# Mutating a minibinder against a Sphingobium alcohol dehydrogenase-like protein

The target is an Fe-containing alcohol dehydrogenase-like C-terminal domain-containing protein from Sphingobium.

Target sequence: MLKLHDFCNRAVLGAASVALHHKLCHTLGGTFDMPHAQTHTAVLPHAIAYNAPSVPEAMERASRALGGGDPATKLYELAVGLGAEMSLAKLGMPKDGIAKAAALAVANPYPNPRPITEEGIVQLLSRAVEGLPPITA

Starting minibinder: SREERRERMIKLLRIELAALRAMVEGAMDEFREEMERLEREEGSEEVEEAKRAVERQRRIVEEWARESEEDFERELEELEQ

Folding the sequences together gives this model.
């Protein structure tokens, strides 16, 4: 059991931001009928920041692809500089929907190297709703 | 203008798609390394269960990554016509 659990945790270290990002965007799009690509843009920095402490090699690869720097911060600043809407509220998410979205996003197990908690997702969405920068280490 | 915002959005989506692809590459490398590690272990039911778990997680990540890439690509096609 412990040996199998260790192998599984190591295997998902690089997967974290992809799976969490996808789950959040799918939940928001399905629950609140939000525009797909714009929602992906607004969520991406937050999903990356959530898992960054647990996936340093994946973050290094993403950093190289972005020309250096912290990937979550870099993507947020690039999106703002290019005029993207980063507020989930302005993209159609009701502010009183955070608890519902967080509960749905943690439902049904999926791989993630950092424990996904309802409280952690509420904090993530609370910042994304207002278009604030991601929480970084 | 409308066309300037369109071009900025195209640029942003391409950057985000490149970042997503880099993260997916990293994930696939880690799954490959873990499978190679397990293949060097002596056979046992525990090792075979670990191999199946790694492969299952790899398939989930690959499928969800493909879906996310398709969403970005669809929006790029619509913007680029």
């Amino acid at each position: 059991m412990l040996k199998l659990h260790d192998f599984c945790n190591r295997a998902v270290l690089g997967a974290a931001s992809v799976a969490l990002h996808h789950k959040l965007c799918h939940t928001l799009g399905g629950t609140f009928d939000m525009p797909h690509a714009q929602t992906h843009t607004a969520v991406l920095p937050h999903a990356i920041a959530y898992n960054a402490p647990s996936v340093p090699e994946a973050m290094e690869r993403a950093s190289r692809a972005l020309g250096g720097g912290d990937p979550a911060t870099k993507l947020y600043e690039l999106a703002v500089g290019l005029g993207a809407e980063m507020s989930l509220a302005k993209l159609g998410m009701p502010k009183d929907g955070i608890a519902k979205a967080a509960a749905l996003a943690v439902a049904n197990p999926y791989p993630n190297p950092r424990p996904i908690t309802e409280e952690g997702i509420v904090q993530l969405l609370s910042r994304a709703v207002e278009g604030l920068p991601p929480i970084t280490a | 203008s409308r066309e300037e915002r369109r071009e900025r959005m195209i640029k942003l989506l391409r950057i985000e798609l490149a970042a997503l692809r880099a993260m997916v590459e990293g994930a696939m490398d880690e799954f490959r390394e873990e499978m190679e590690r397990l293949e060097r272990e002596e056979g046992s039911e525990e090792v075979e269960e670990a191999k199946r778990a790694v492969e299952r997680q790899r398939r989930i990540v690959e499928e969800w990554a493909r879906e996310s890439e398709e969403d970005f690509e669809r929006e790029l096609e619509e913007l680029e016509q």

Every structure and binding change here comes from a computational model assessing predicted interfaces, and none is measured.

## Tryptophan in place of Gly26

Gly26, on the binder's first helix, only grazes the target's Arg61. Would a tryptophan variant outcompete the starting design?

Result: No, it is predicted to lose.

The model cannot place this design with confidence, so there are no contacts to interpret. Perhaps the large ring is hard to accommodate in this version of the binder. The starting sequence remains the working design.

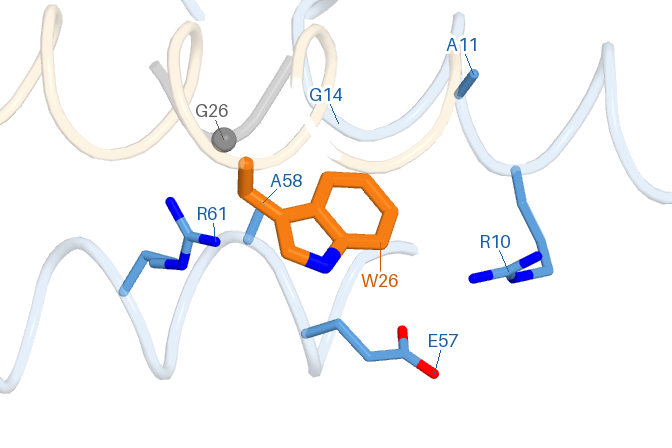
Tryptophan (orange) in place of the binder's Gly26 (gray), with target residues (blue) including Ala11, Gly14 and Arg61. These views use one predicted model apiece and draw its polar contacts as dashes; the discussion ignores those that don't recur across predictions.

## Methionine in place of Ala50, serine in place of Phe72

On the binder's second helix, Ala50 brushes the target's Leu4 and Phe72 rests against its His40. Is binding gained or reduced with these mutations?

Result: Reduced, in the prediction, so both are dropped.

Met50 still only brushes Leu4, and Ser72 hardly reaches His40. Trading an aromatic ring for a small polar group is a plausible cost, though neither mutation is tested alone.

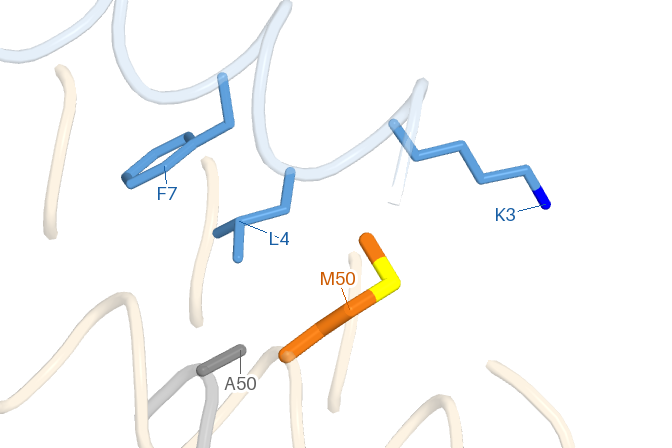
Methionine in place of Ala50, with the target's Lys3, Leu4 and Phe7.

## Tyrosine in place of Ala22, leucine in place of Ile60

The binder's Ala22 lightly touches the target's Arg61 and Ala65, while Ile60 leans on its Pro111. If we swap in both mutations, does the binder hold on any differently?

Result: Yes, its predicted hold is far weaker, and neither is kept.

No reliable binding arrangement emerges. Tyrosine is the more drastic change and may crowd the target helix, but the leucine could also contribute.

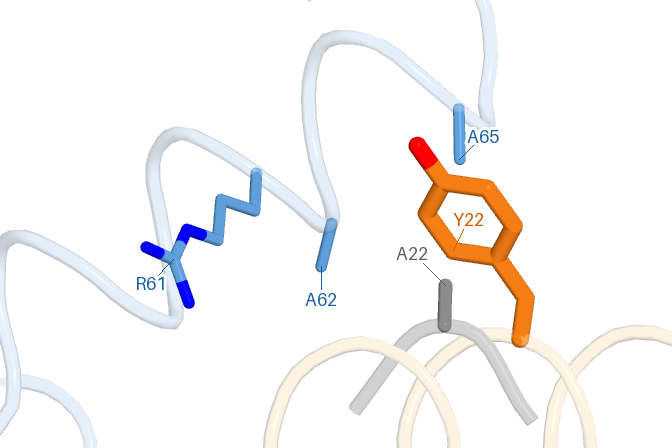
Tyrosine in place of Ala22, with the target's Arg61, Ala62 and Ala65.

## Histidine in place of Leu12

Leu12, early in the binder's first helix, sits against the target's Ala79 and Leu82. Does histidine here favor or disfavor binding?

Result: It is predicted to disfavor binding strongly, so leucine stays.

The model finds no convincing fit. A polar ring probably suits this hydrophobic patch poorly, since its nitrogens need hydrogen-bond partners that these side chains cannot supply.

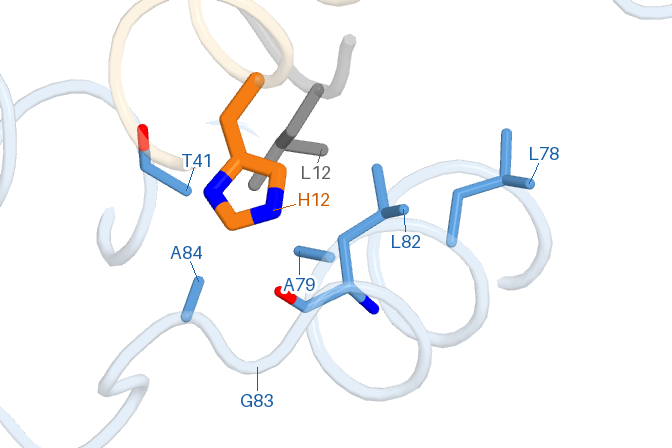
Histidine in place of Leu12, with the target's Thr41, Ala79 and Leu82.

## Asparagine in place of Glu30

The binder's Glu30 touches the target's Leu13 and hydrogen-bonds to the backbone of its Gly14, while lying near its negatively charged Glu57. Would the asparagine variant outcompete the working design?

Result: No, it is expected to lose, and it is set aside.

Asparagine removes the like-charge pairing, yet the predicted placement becomes uncertain. No dependable contacts are available to say why.

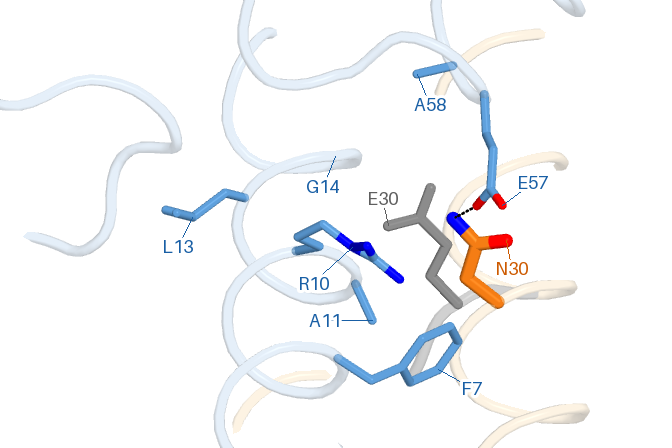
Asparagine in place of Glu30, with the target's Leu13, Gly14 and Glu57.

## Leucine in place of Phe31

The binder's Phe31 lies against Ala11 and Val12 of the target. Is binding gained or reduced with leucine?

Result: Gained, according to the model, and this becomes the working design.

Leu31 keeps only the Ala11 contact, and the binder shifts. Its Leu20 now meets the target's Leu44, Ala50 meets Leu4, and Gln57 meets Cys8, while some other contacts fade. The smaller side chain may let both helices settle more comfortably.

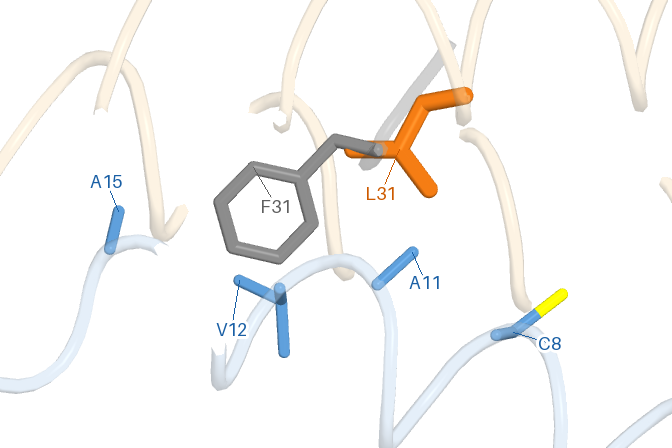
Leucine in place of Phe31, with the target's Cys8, Ala11, Val12 and Ala15.

## Glutamate in place of Ala53

Ala53, on the binder's second helix, has no lasting contact with the target. If we swap in glutamate, does the binder hold on any differently?

Result: Yes, it is predicted to hold on better, so Glu53 joins the working design.

The new side chain reaches the target's Cys8. With no salt bridge appearing, its length may matter more than its charge.

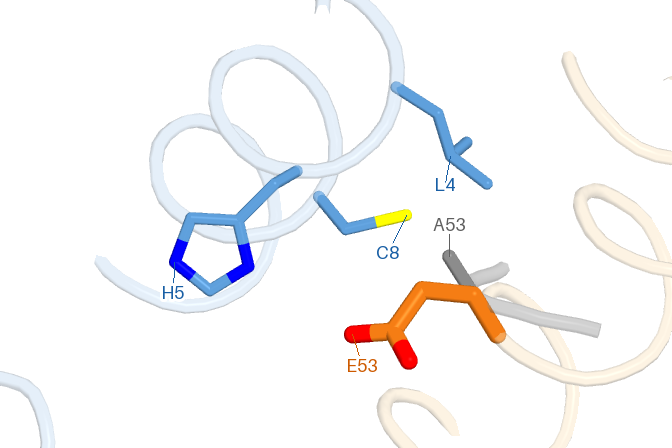
Glutamate in place of Ala53, with the target's Leu4, His5 and Cys8.

## Aspartate in place of Glu16

Glu16, on the binder's first helix, hydrogen-bonds to the target's Thr41 and nestles against both Thr41 and Leu44. Does aspartate favor or disfavor binding?

Result: It strongly disfavors binding in the model, and Glu16 stays.

Asp16 keeps the hydrogen bond and the Leu44 contact but no longer fits snugly against Thr41. The charge is the same, so the missing methylene group, and the reach it provides, seems to matter.

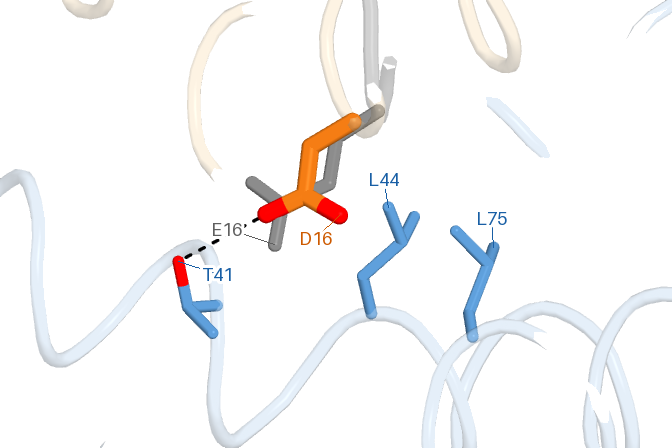
Aspartate in place of Glu16, with the target's Thr41, Leu44 and Leu75.

## Methionine in place of Glu16

The same binder glutamate, with its hydrogen bond to Thr41 and its contact with Leu44, now becomes a long, nonpolar residue. Would this variant outcompete the working design?

Result: No, it is predicted to lose by a wide margin, and it is discarded.

Met16 touches the target's Thr41, Leu44 and Leu75, but the hydrogen bond is gone. Together with the aspartate outcome, this suggests the site needs both length and a polar tip.

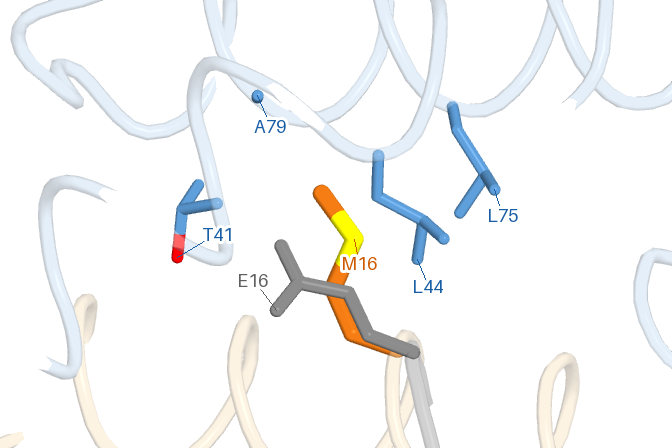
Methionine in place of Glu16, with the target's Thr41, Leu44, Leu75 and Ala79.

## Methionine in place of Leu20, tyrosine in place of Asp71

The binder's Leu20 contacts the target's Val18 and Leu44. Its Asp71 hydrogen-bonds to the target's His22 and His26 and rests on His40. Is binding gained or reduced with both mutations?

Result: Predicted binding is sharply reduced, so neither carries forward.

Met20 keeps leucine's partners, whereas Tyr71 retains only His40. A compact carboxylate suits a histidine cluster, making the lost hydrogen bonds the likelier cause, although the paired change leaves this unproven.

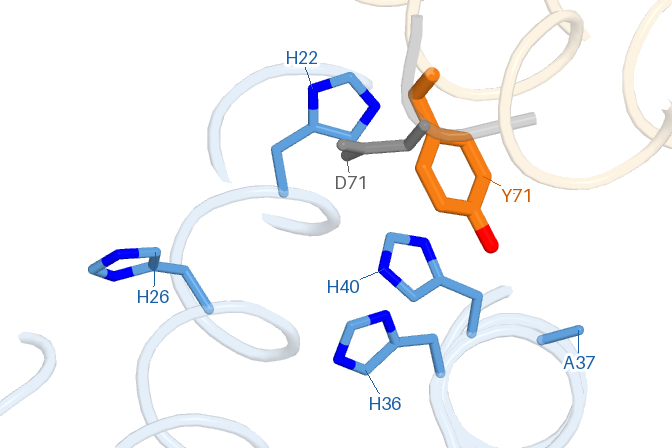
Tyrosine in place of Asp71, with the target's His22, His26 and His40.

## Glutamate in place of Arg2, aspartate in place of Glu16, alanine in place of Glu34

The binder's Arg2 has no regular target partner, Glu16 engages the target's Thr41 and Leu44, and Glu34 lies on its Phe7. If we swap in all three, does the binder hold on any differently?

Result: Yes, its modelled hold is much weaker, and the working design is unchanged.

Glu2 stays clear of the target, Asp16 again sits less snugly on Thr41, and Ala34 scarcely reaches Phe7. The aspartate was very costly alone and could account for this.

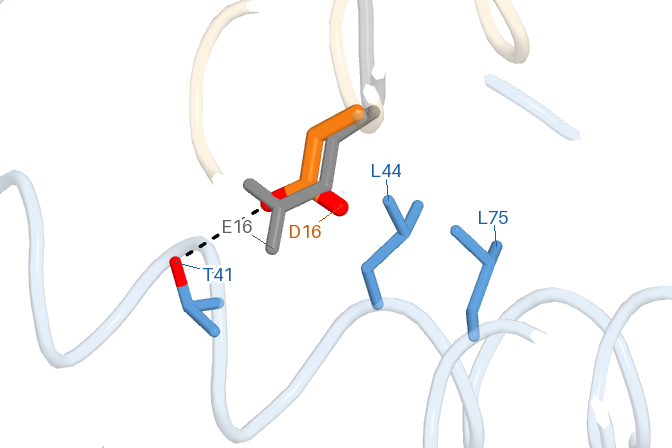
Aspartate in place of Glu16, with the target's Thr41, Leu44 and Leu75.

## Leucine in place of Met23, arginine in place of Glu30, alanine in place of Glu34

The binder's Met23 lies against the target's Ala58, Met59 and Ala62. Glu30 sits near the target's Glu57, and Glu34 on its Phe7. Does this trio favor or disfavor binding?

Result: It is computed to disfavor binding heavily, and it is dropped.

The binder shifts. Leu23 trades Met59 for Ile48 and forms a backbone hydrogen bond to Ser17, Arg30 touches Gly14, and Ala34 has little purchase on Phe7. Disturbed packing is a plausible cause, but no single mutation can be blamed.

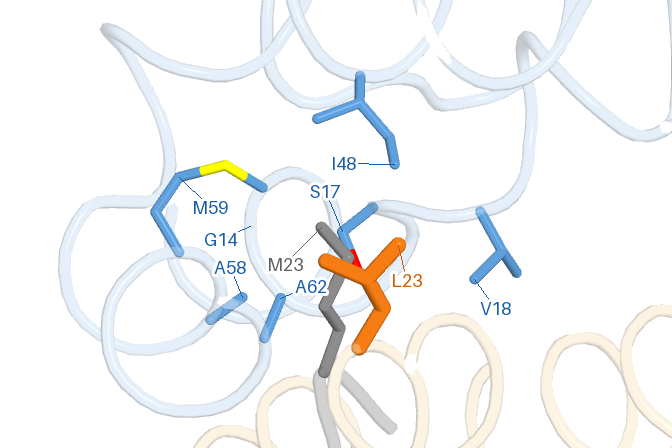
Leucine in place of Met23, with the target's Ser17, Ile48, Ala58, Met59 and Ala62.

## Arginine in place of Glu30, tyrosine in place of Phe72

The binder's Glu30 is still near the target's like-charged Glu57, and Phe72 now rests on the target's His21. Would this double variant outcompete the working design?

Result: Yes, it is predicted to win, and both mutations are adopted.

Arg30 lies against Phe7, while Tyr72 spans His21 and His40. Either new contact could help. Simple charge relief is a doubtful explanation, because the arginine has its own like-charged neighbor, the target's Arg10.

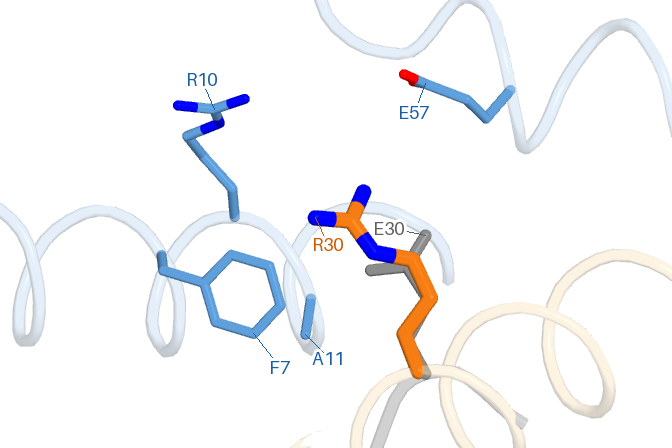
Arginine in place of Glu30, with the target's Phe7, Arg10 and Glu57.

## Aspartate in place of Glu16, tryptophan in place of Gly26

The binder's Glu16 holds the target's Thr41 and Leu44, while Gly26 just skims its Arg61. Is binding gained or reduced with the two mutations together?

Result: Greatly reduced, by the model's estimate, so neither is retained.

The binder cannot be positioned reliably. Each mutation has already fared poorly alone, and their shares here cannot be separated.

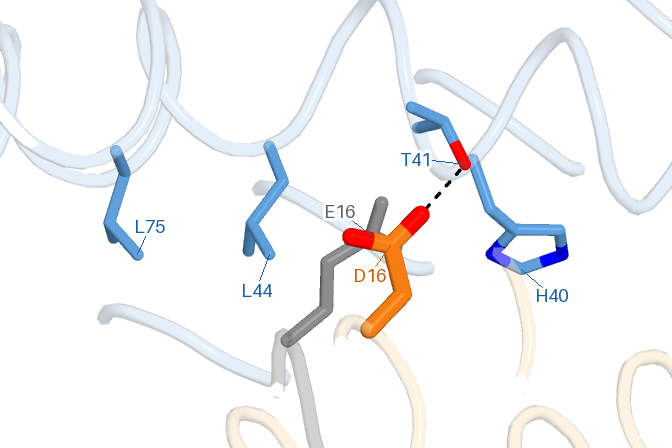
Aspartate in place of Glu16, with the target's His40, Thr41, Leu44 and Leu75.

## Methionine in place of Ile60

Ile60, on the binder's second helix, now touches the target's Val12. If we swap in methionine, does the binder hold on any differently?

Result: Not really; the predicted hold is about the same, and Ile60 stays.

Met60 contacts Pro111 instead. Exchanging one hydrophobic contact for another appears to be an even trade.

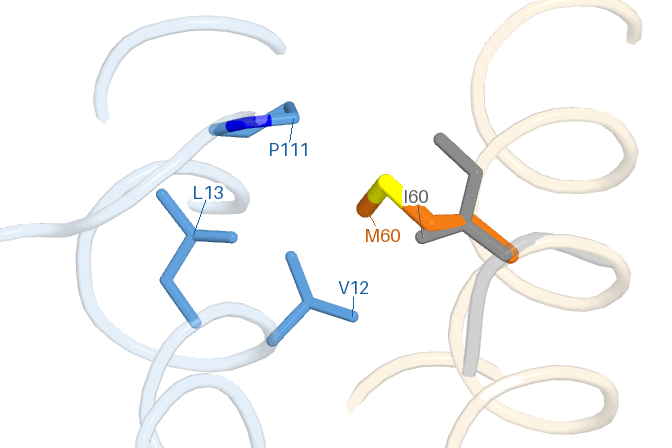
Methionine in place of Ile60, with the target's Val12, Leu13 and Pro111.

## Isoleucine in place of Leu20, tryptophan in place of Gly26, glycine in place of Gln57

The binder's Leu20 contacts the target's Val18 and Leu44, and Gly26 skims its Arg61. The binder's Gln57 lies against the target's Cys8 and Val12, hydrogen-bonding to the Cys8 backbone and to Asn9. Does this combination favor or disfavor binding?

Result: It is predicted to favor binding, and all three enter the working design.

Ile20 keeps the same partners, and Gly57 gives up glutamine's hydrogen bonds. Trp26 spreads across the target's Ala11, Gly14, Glu57, Ala58 and Arg61, where small residues leave space for a broad ring. That contact looks useful, but both earlier tryptophan designs lost. The accompanying mutations may allow it to fit, so the credit belongs to the set.

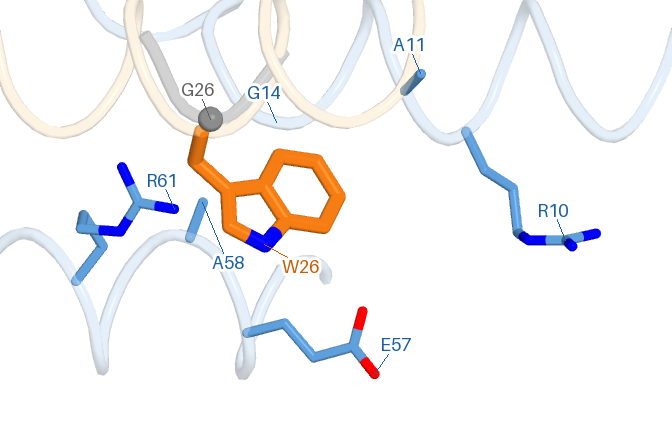
Tryptophan in place of Gly26, with the target's Ala11, Gly14, Glu57, Ala58 and Arg61.

## Isoleucine in place of Leu12, leucine in place of Ile20

The binder's Leu12 touches the target's Thr41, Ala79 and Leu82, and Ile20 touches its Val18 and Leu44. Would this variant outcompete the working design?

Result: Plausibly not; the model has them evenly matched, and the working design stands.

Both positions keep their partners. Unless two effects cancel, either branched hydrophobic residue seems to serve at each.

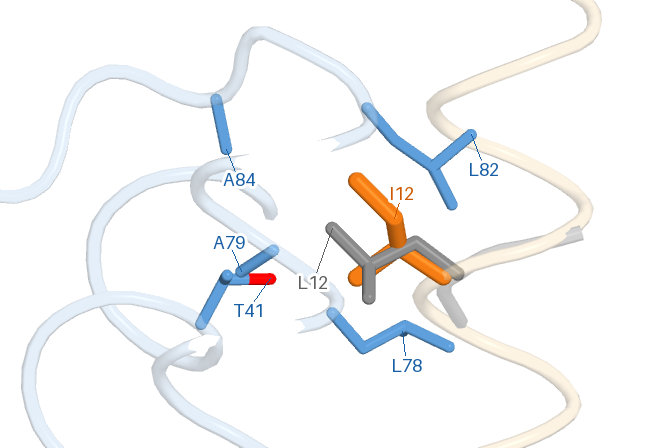
Isoleucine in place of Leu12, with the target's Thr41, Ala79 and Leu82.

## What this target wants from a binder

The best design carries Ile20, Trp26, Arg30, Leu31, Glu53, Gly57 and Tyr72. It has a confidently modelled interface and is predicted to bind far better than the starting sequence.

Final design: SREERRERMIKLLRIELAAIRAMVEWAMDRLREEMERLEREEGSEEVEEAKREVERGRRIVEEWARESEEDYERELEELEQ

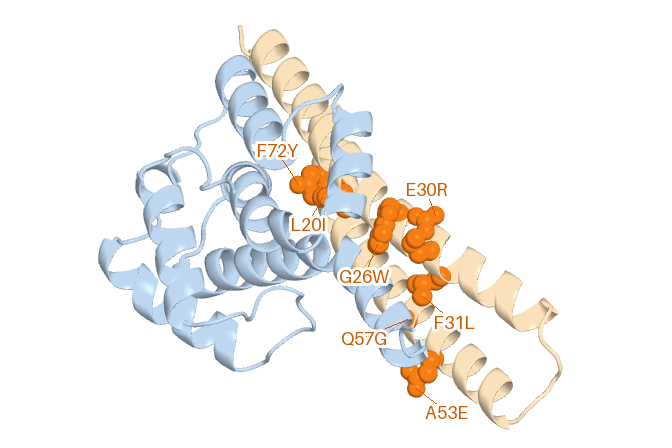
The final complex, with the target pale blue, the binder pale orange and the side chains that differ from the start as orange spheres.

On the binder's first helix, the predictions favor leucine or isoleucine at position 12, against the target's Ala79 and Leu82, and at position 20, against its Val18 and Leu44. Between them, glutamate at 16 offers both reach and a hydrogen bond to the target's Thr41. Leucine is preferred to phenylalanine at 31. Tryptophan at 26 is favored only in the combination that includes Ile20 and Gly57, and Arg30 only alongside Tyr72.

On the second helix, the predictions favor keeping Asp71, which hydrogen-bonds to the target's His22, His26 and His40, with an aromatic residue beside it at 72. Position 60 accepts isoleucine or methionine. Glu53 helps when introduced, although it has no steady target contact in the final model.

The clearest things to avoid, according to the predictions, are histidine at binder position 12 and aspartate or methionine at 16, followed by asparagine at 30. Tyr22, Leu23, Ala34, Tyr71 and Ser72 also deserve caution, though each appears only together with other mutations.